# Side chains at an antibody's interface with N(4)-acetylcytidine amidohydrolase

The target is N(4)-acetylcytidine amidohydrolase from Vibrio cholerae serotype O1: MSISTQITFFEFLTPLVASGQKTITIRDKSESHYVPGTRVEVFTLETQRKVCEIDILAVEPLKFDEINEFHAEQEAIELPKLKALIQEIYPNIDELYVITYQLAK

The starting binder is an antibody Fv: VH: QVQLVQSGAEVKKPGASVKVSCKAFGYTYDKDNLHWVRQAPGQGLEWVGWIHPKYNIKNYAQKFQGRVTMTRDTSISTAYMELSRLRSDDTAVYYCARSLIDSRGLVIWGQGTMVTVSS VL: DIQMTQSPSSVSASVGDRVTIACRASESISNYLNWYQQRPGKAPQLLIYAASTLASGVPSRFSGSGSGTDFTLTINSLQPEDFATYYCQQTYNTPHTFGGGTKLEIK

Modelled complex:
Amino acid sequence: MSISTQITFFEFLTPLVASGQKTITIRDKSESHYVPGTRVEVFTLETQRKVCEIDILAVEPLKFDEINEFHAEQEAIELPKLKALIQEIYPNIDELYVITYQLAK
Amino acid sequence: QVQLVQSGAEVKKPGASVKVSCKAFGYTYDKDNLHWVRQAPGQGLEWVGWIHPKYNIKNYAQKFQGRVTMTRDTSISTAYMELSRLRSDDTAVYYCARSLIDSRGLVIWGQGTMVTVSS
Amino acid sequence: DIQMTQSPSSVSASVGDRVTIACRASESISNYLNWYQQRPGKAPQLLIYAASTLASGVPSRFSGSGSGTDFTLTINSLQPEDFATYYCQQTYNTPHTFGGGTKLEIK
Repeated sequence: MSISTQITFFEFLTPLVASGQKTITIRDKSESHYVPGTRVEVFTLETQRKVCEIDILAVEPLKFDEINEFHAEQEAIELPKLKALIQEIYPNIDELYVITYQLAK
Repeated sequence: QVQLVQSGAEVKKPGASVKVSCKAFGYTYDKDNLHWVRQAPGQGLEWVGWIHPKYNIKNYAQKFQGRVTMTRDTSISTAYMELSRLRSDDTAVYYCARSLIDSRGLVIWGQGTMVTVSS
Repeated sequence: DIQMTQSPSSVSASVGDRVTIACRASESISNYLNWYQQRPGKAPQLLIYAASTLASGVPSRFSGSGSGTDFTLTINSLQPEDFATYYCQQTYNTPHTFGGGTKLEIK
């Protein structure tokens, strides 16, 4: 599997990514194939419009029940809303991955 | 082997609707968009829109907004395009096609479905 | 919408020739341009993505170049199986518009 150089976010989240407020994204295994130290282009999911570029810092496993206020702060979303969004996207998932990133300079 | 198989040809009268199916074999609907592209007889390719089967997110070309509906049933790996209020210039072969995010290219195409609109 | 203009609309060439097909975008699309080959009665097939990257299984006689608004598809040493219509497509913004096509006829 080749290294992914692009990543999508729901459009409503992209201002948070572009401002640097949202510094993690939580994904299932199928979207976890990012490599720390690589630069990735950010696009909207709905329109595939380029938003910005990010540098991948880490990819780490996370259980749904381990999502906490620290993750919510880094996601720039209230914890209850964050957990609800993840359940809507990934119903009955037992293992997730935290992708940590920063805006490319 | 990834494959997209579409429903058979349709003949419709103006004002009717048509629903074309596109069944995927050899892959799971996940993070890749499924596009619909049409081609009128003797003409070029025209992008209709896409659906993201996993997230159920749609994007339609403005020309079709209000007349096209794209849906999917993930339990049978099938996507659908419904075009309403048909008119004669909707006569075309309708293709479904799968893109990959990194290439943004339409890498797998269905065989096409001929939709003929005539009085 | 971003308009894609292909030229020429048709071309005749001999086996072994070098053929170049042009595609122009109405505004900058960076390198978000794909090329497709469509044989008569068949679905299109992806040849090139990201302006210059060959899709899997595509012969090396095909190449693409360009960035911004001006792009070319080149076929070196034309083969009989290259008789087809070629389309460019931008994927910079929705709708992902196609060019009008170029029909390549082998003499």

The site includes the target's loop from Leu45 to Lys50, strand residues Glu41 and Phe43, the N-terminal stretch from Ser4 to Phe10, and an area around Glu31 and Ile89. Binder residues are marked VH or VL, and numbering is sequential along each chain.

Every structure and change in binding here is computed, not measured. Each candidate is compared with the parent sequence, the best design up to that point.

## The CDR3 loops and their neighbors

Is phenylalanine in place of VL Thr94 positive, negative or neutral for affinity? Positive, the prediction says. In CDR-L3, threonine rests against target Thr47, while phenylalanine also reaches Gln48. Nearby, the VL Thr91 backbone gains a hydrogen bond to target Gln48, and VH Trp50 shifts to target Leu45. The broad ring probably covers this loop better, and it joins the parent sequence.

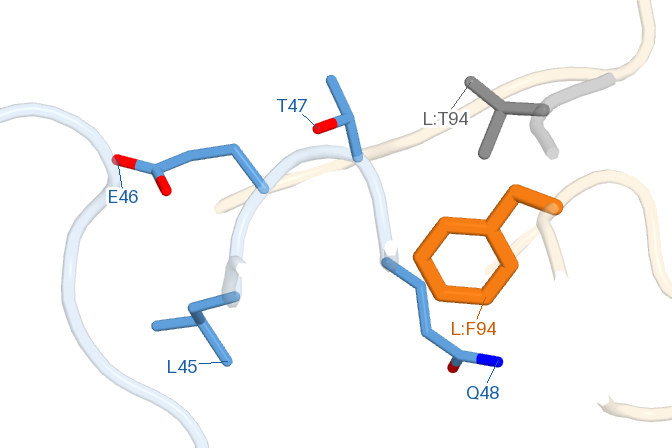
Phenylalanine (orange) in place of VL Thr94 (gray), with target Leu45, Glu46, Thr47 and Gln48 in blue. In every panel, a dashed line is a polar contact in that particular model; a bond that most other predictions lack is treated as absent in the text.

Does tryptophan in place of VH Arg104 deserve priority? No, predicted binding falls. This CDR-H3 arginine lies against target Phe43 and Gln48. Tryptophan keeps Gln48 and hydrogen-bonds to target Gln6, but it loses Phe43, as does VL Tyr92. A flexible side chain may fit here better than a rigid double ring.

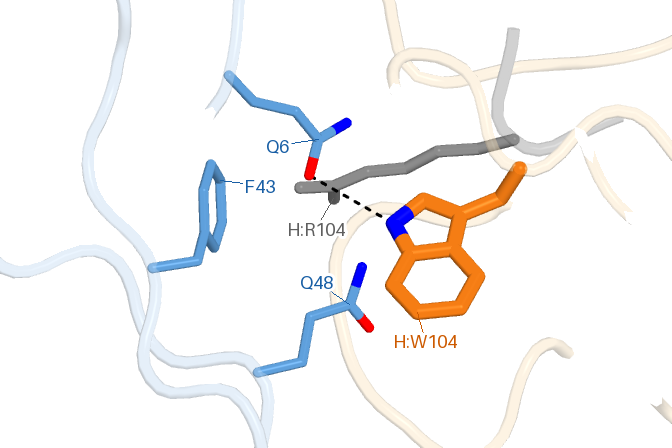
Tryptophan in place of VH Arg104, with target Gln6, Phe43 and Gln48.

Is binding compromised by histidine in place of VH Lys31, lysine in place of VL Tyr32 and serine in place of VL Tyr49? No, it is predicted to stay about the same. VL Lys32 still touches target Phe43, turns tyrosine's hydrogen bond with Glu41 into a salt bridge, and bonds to Gln6. VH His31 loses target Ser30, and framework VL Ser49 loses a faint touch on target Ser2. Gains and losses may cancel, and the parent sequence stays.

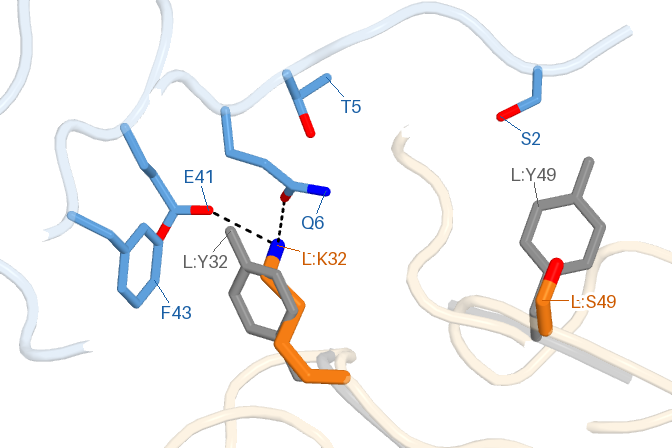
Lysine in place of VL Tyr32 and serine in place of VL Tyr49, with target Ser2, Gln6, Glu41 and Phe43.

With methionine in place of VH Asn59, does binding drop? Yes, it is predicted to drop steeply. The CDR-H2 asparagine hydrogen-bonds to the backbone of target Glu46, which methionine's side chain cannot do in the same way. That is a plausible cause, though this candidate cannot be placed reliably on the target.

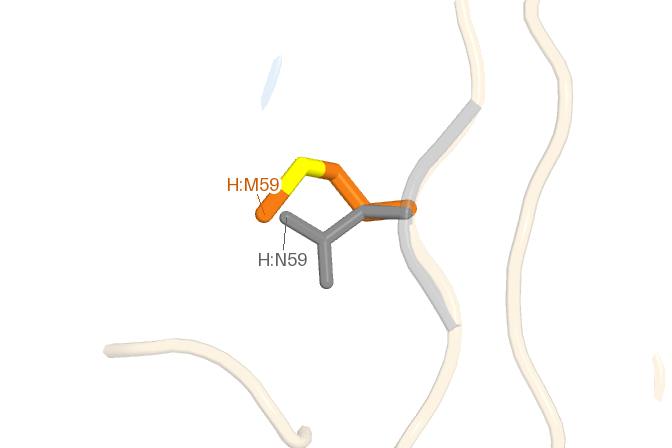
Methionine in place of VH Asn59, with the old binder overlaid on the new pose and no target residue near enough to draw.

Would lysine in place of VH Ile101 hold the target more firmly? Yes, the modelled grip is firmer. Isoleucine hydrogen-bonds through its backbone to target Gln6, whereas lysine forms a salt bridge with target Glu31. Bringing a positive charge to that acid likely explains the gain, and the mutation is carried forward.

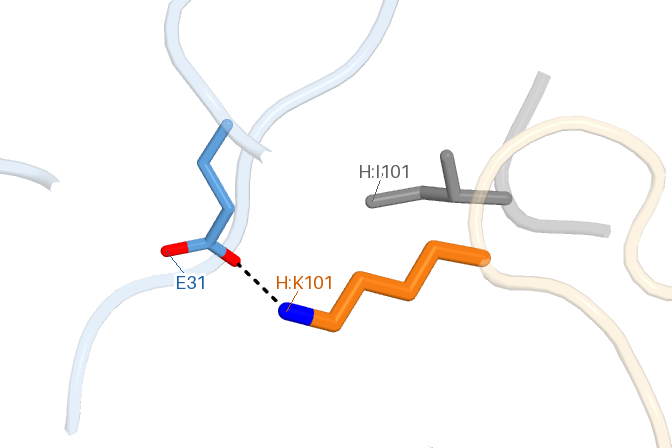
Lysine in place of VH Ile101, with target Glu31.

## Around target Gln48, Arg49 and the N-terminus

How does serine in place of VL Tyr92 rate for affinity? Strongly negative, by the computation. Tyrosine leans on target Phe43 while its backbone bonds to Gln48. Serine only grazes that surface, and VL Thr91 also loses its bond to target Gln48. The ring may brace CDR-L3 where its backbone can make those bonds.

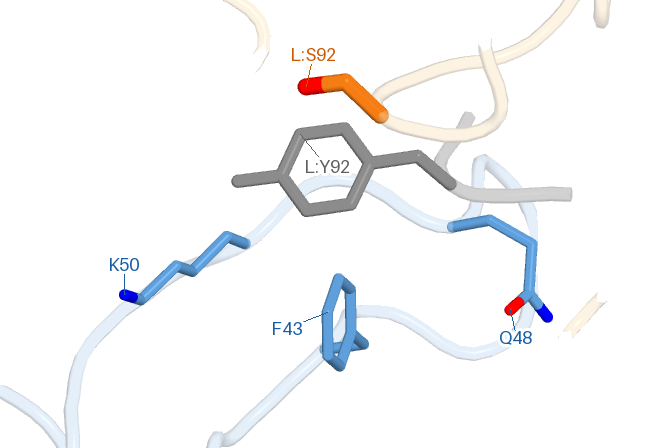
Serine in place of VL Tyr92, with target Phe43, Gln48 and Lys50.

Should you prioritize a candidate with asparagine in place of VH Asp102, lysine in place of VL Asn31 and glutamate in place of VL Asn93? No, expected binding falls. At VH 102, hydrogen bonds to target Ser4 and Gln6 give way to bonds with Ile3 and Thr5. VL Lys31 gains a salt bridge to target Glu41, while VL 93 only skims the target before and after. No single mutation can be blamed.

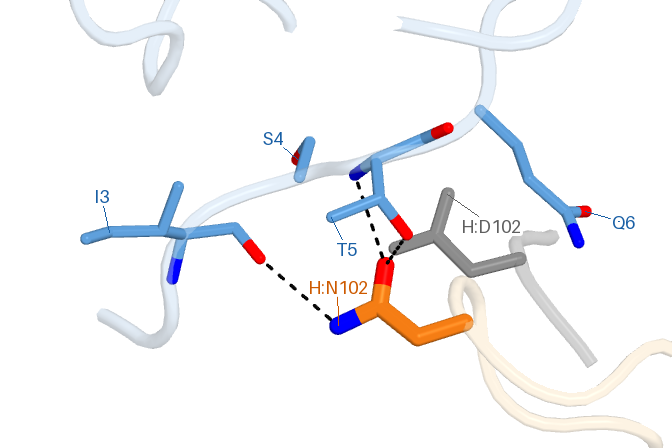
Asparagine in place of VH Asp102, with target Ile3 through Gln6 and the old binder overlaid on the new pose.

Does glutamate in place of VL Asn93 compromise binding on its own? Yes, modelled binding weakens. Asparagine brushes target Gln48 and Arg49, and glutamate makes a salt bridge with Arg49. However, the backbones of VL Thr91 and Tyr92 lose their bonds to target Gln48, so the new charge pair may cost the loop its fit.

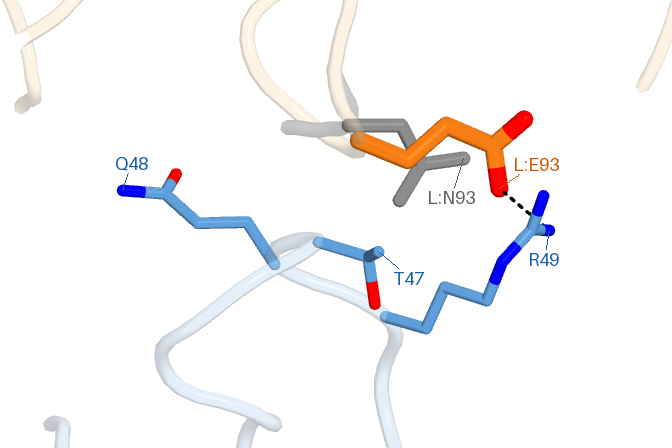
Glutamate in place of VL Asn93, with target Thr47, Gln48 and Arg49.

Does binding drop with asparagine in place of VH Asp102, glutamate in place of VL Ser30 and serine in place of VL Tyr92? Yes, it drops in the prediction. The binder shifts, and VH Asn102 again bonds to target Ile3 and Thr5 while losing Gln6. VL Ser92 gives up target Phe43, and VL Glu30 adds only a glancing contact with target Lys50. The contacts do not explain why the drop is milder than with VL Ser92 alone.

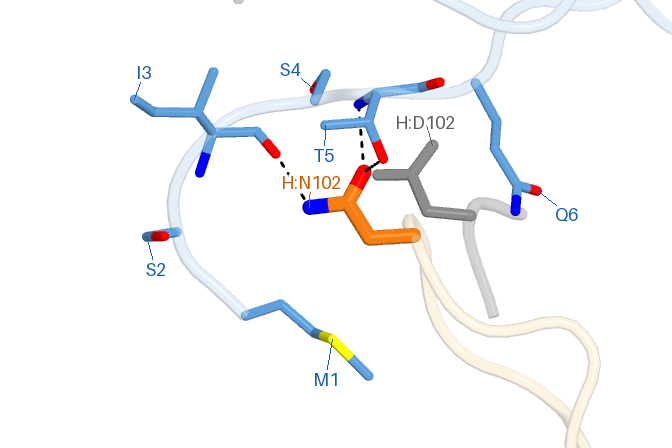
Asparagine in place of VH Asp102, with target Met1 through Gln6 and the old binder overlaid on the new pose.

## CDR-H2 and CDR-L3

Would the hold be firmer with valine in place of VH Lys54, asparagine in place of VH Lys101 and asparagine in place of VL Phe94? No, it is predicted to be far weaker. In the parent sequence, VH Lys54 bonds to the backbone of target Ile89, VH Lys101 pairs with target Glu31, and VL Phe94 covers target Glu46 through Gln48. Removing those charges and the ring may cost too much at once, but the resulting complex is too uncertain to interpret.

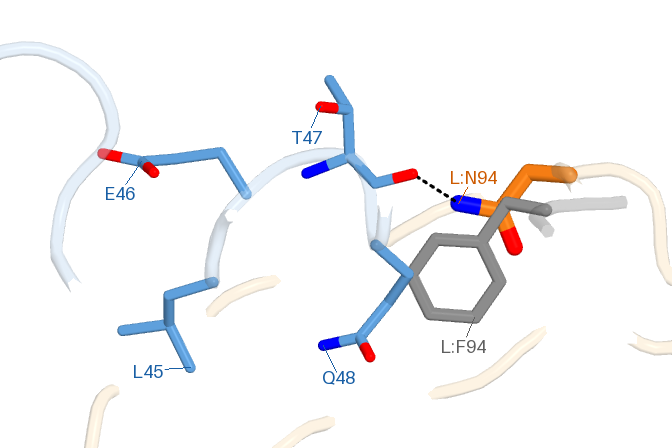
Asparagine in place of VL Phe94, with target Leu45 through Gln48.

What is the effect on affinity of leucine in place of VH Tyr55, serine in place of VL Thr91 and tryptophan in place of VL His96? The computed effect is positive. VH Leu55 keeps target Phe10 but releases Leu45 and Ile89. VL Ser91 preserves the backbone bond to target Gln48, and VL Trp96 presses against that glutamine where histidine made a hydrogen bond. Snugger packing there may help, though no mutation is tested alone. All three enter the parent sequence.

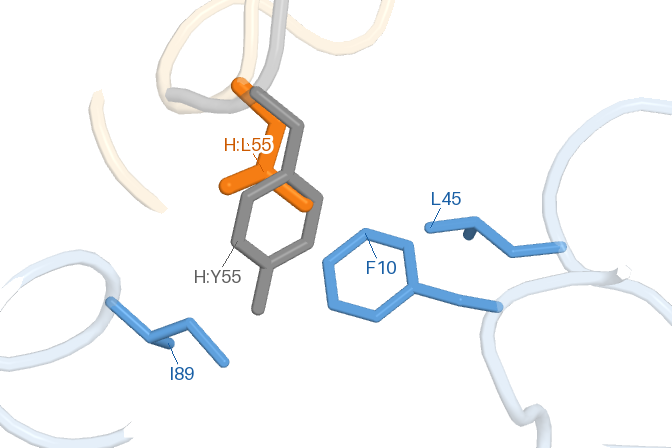
Leucine in place of VH Tyr55, with target Phe10, Leu45 and Ile89.

Is glutamate in place of VL Asn93 worth prioritizing in this new background? No, predicted binding falls again. Asparagine now rests against target Arg49, while glutamate hardly reaches it and forms no salt bridge. VH Leu55 also loses target Phe10. A nearby arginine is apparently not enough to make an acid useful.

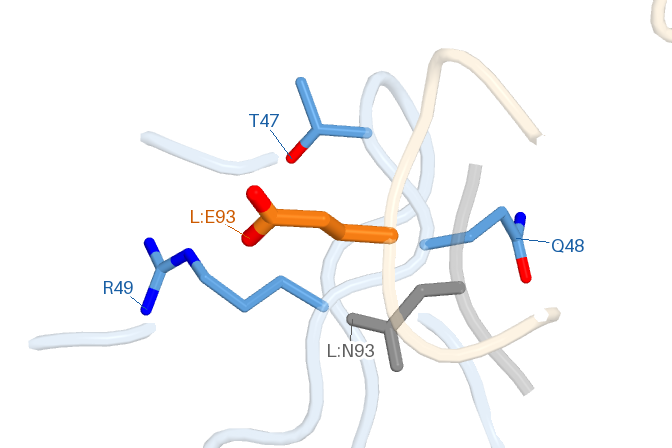
Glutamate in place of VL Asn93, with target Thr47, Gln48 and Arg49.

## From target Ser4 across to Gln48

Does asparagine in place of VH Asp102, with nothing else changed, compromise binding? Yes, severely, according to the prediction. Asparagine keeps the contact with target Ser4 and adds a bond to Ser2, but its backbone bond to Gln6 is gone, as in the earlier candidates carrying it. The two side chains are similar in size, so aspartate's charge or its hydrogen-bond-accepting oxygens may set the local geometry.

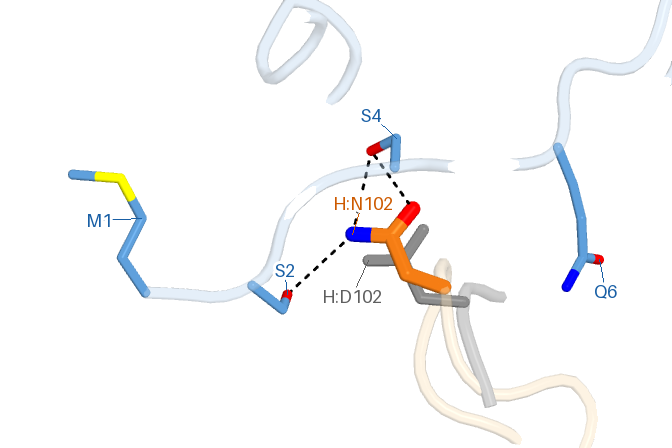
Asparagine in place of VH Asp102, with target Met1, Ser2, Ser4 and Gln6.

Does binding drop with phenylalanine in place of VL Trp96? Yes, computed binding declines. Tryptophan touches target Gln48, whereas phenylalanine makes no lasting contact, and VH Arg104 lets go of target Gln6 and Phe43. The smaller ring probably lacks the reach.

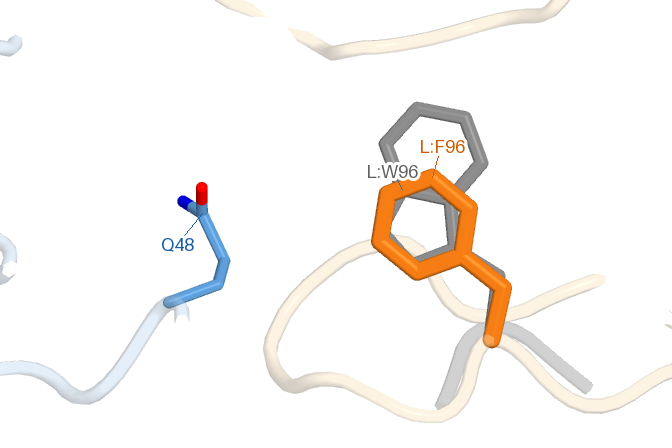
Phenylalanine in place of VL Trp96, with target Gln48.

Would tryptophan in place of VH Leu55, tyrosine in place of VH Asp102 and leucine in place of VL Phe94 tighten the hold? No, the expected hold is much looser. The replaced residues meet the target at Phe10, at Ser4 and Gln6, and from Glu46 to Arg49, respectively. No dependable arrangement emerges for the new ones, so the loss cannot be traced to any one mutation.

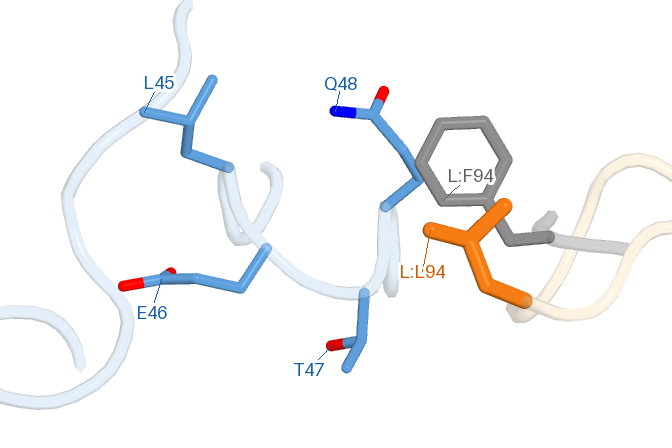
Leucine in place of VL Phe94, with target Leu45 through Gln48.

## The whole interface

The best design overall is: VH: QVQLVQSGAEVKKPGASVKVSCKAFGYTYDKDNLHWVRQAPGQGLEWVGWIHPKLNIKNYAQKFQGRVTMTRDTSISTAYMELSRLRSDDTAVYYCARSLKDSRGLVIWGQGTMVTVSS VL: DIQMTQSPSSVSASVGDRVTIACRASESISNYLNWYQQRPGKAPQLLIYAASTLASGVPSRFSGSGSGTDFTLTINSLQPEDFATYYCQQSYNFPWTFGGGTKLEIK

It carries VH Leu55 and Lys101 with VL Ser91, Phe94 and Trp96. It is predicted to bind far better than the start, with moderate confidence in the modelled interface.

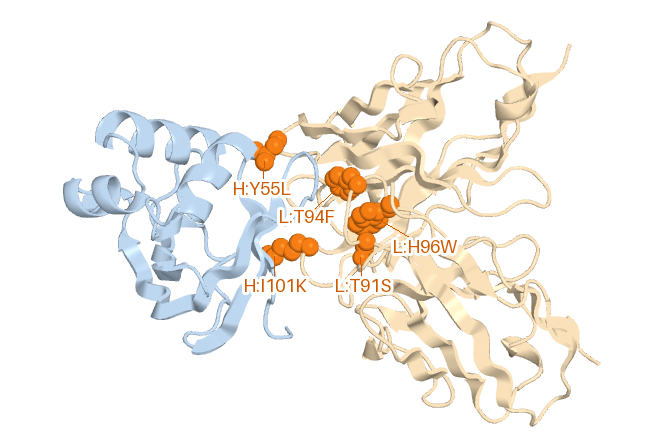
The final complex, with the target pale blue, the binder pale orange and side chains that differ from the start as orange spheres.

Around target Phe43 and the Gln48 loop, the predictions favor aromatic cover from VL Tyr92, Phe94 and Trp96, alongside a flexible arginine at VH 104 and a backbone bond from VL 91. They favor short polar side chains at VH Asn59, for the target's Glu46 backbone, and at VH Asp102, for its N-terminal stretch. Nonpolar VH Leu55 and Ile57 cover target Phe10. Lysine is preferred to isoleucine at VH 101, although its salt bridge to target Glu31 is not among the final design's contacts.

The predictions argue against shrinking the rings at VL 92 and 96, and against methionine at VH 59, asparagine at VH 102, tryptophan at VH 104 and glutamate at VL 93. They also suggest avoiding a new salt bridge if it costs the binder its backbone bonds to target Gln48.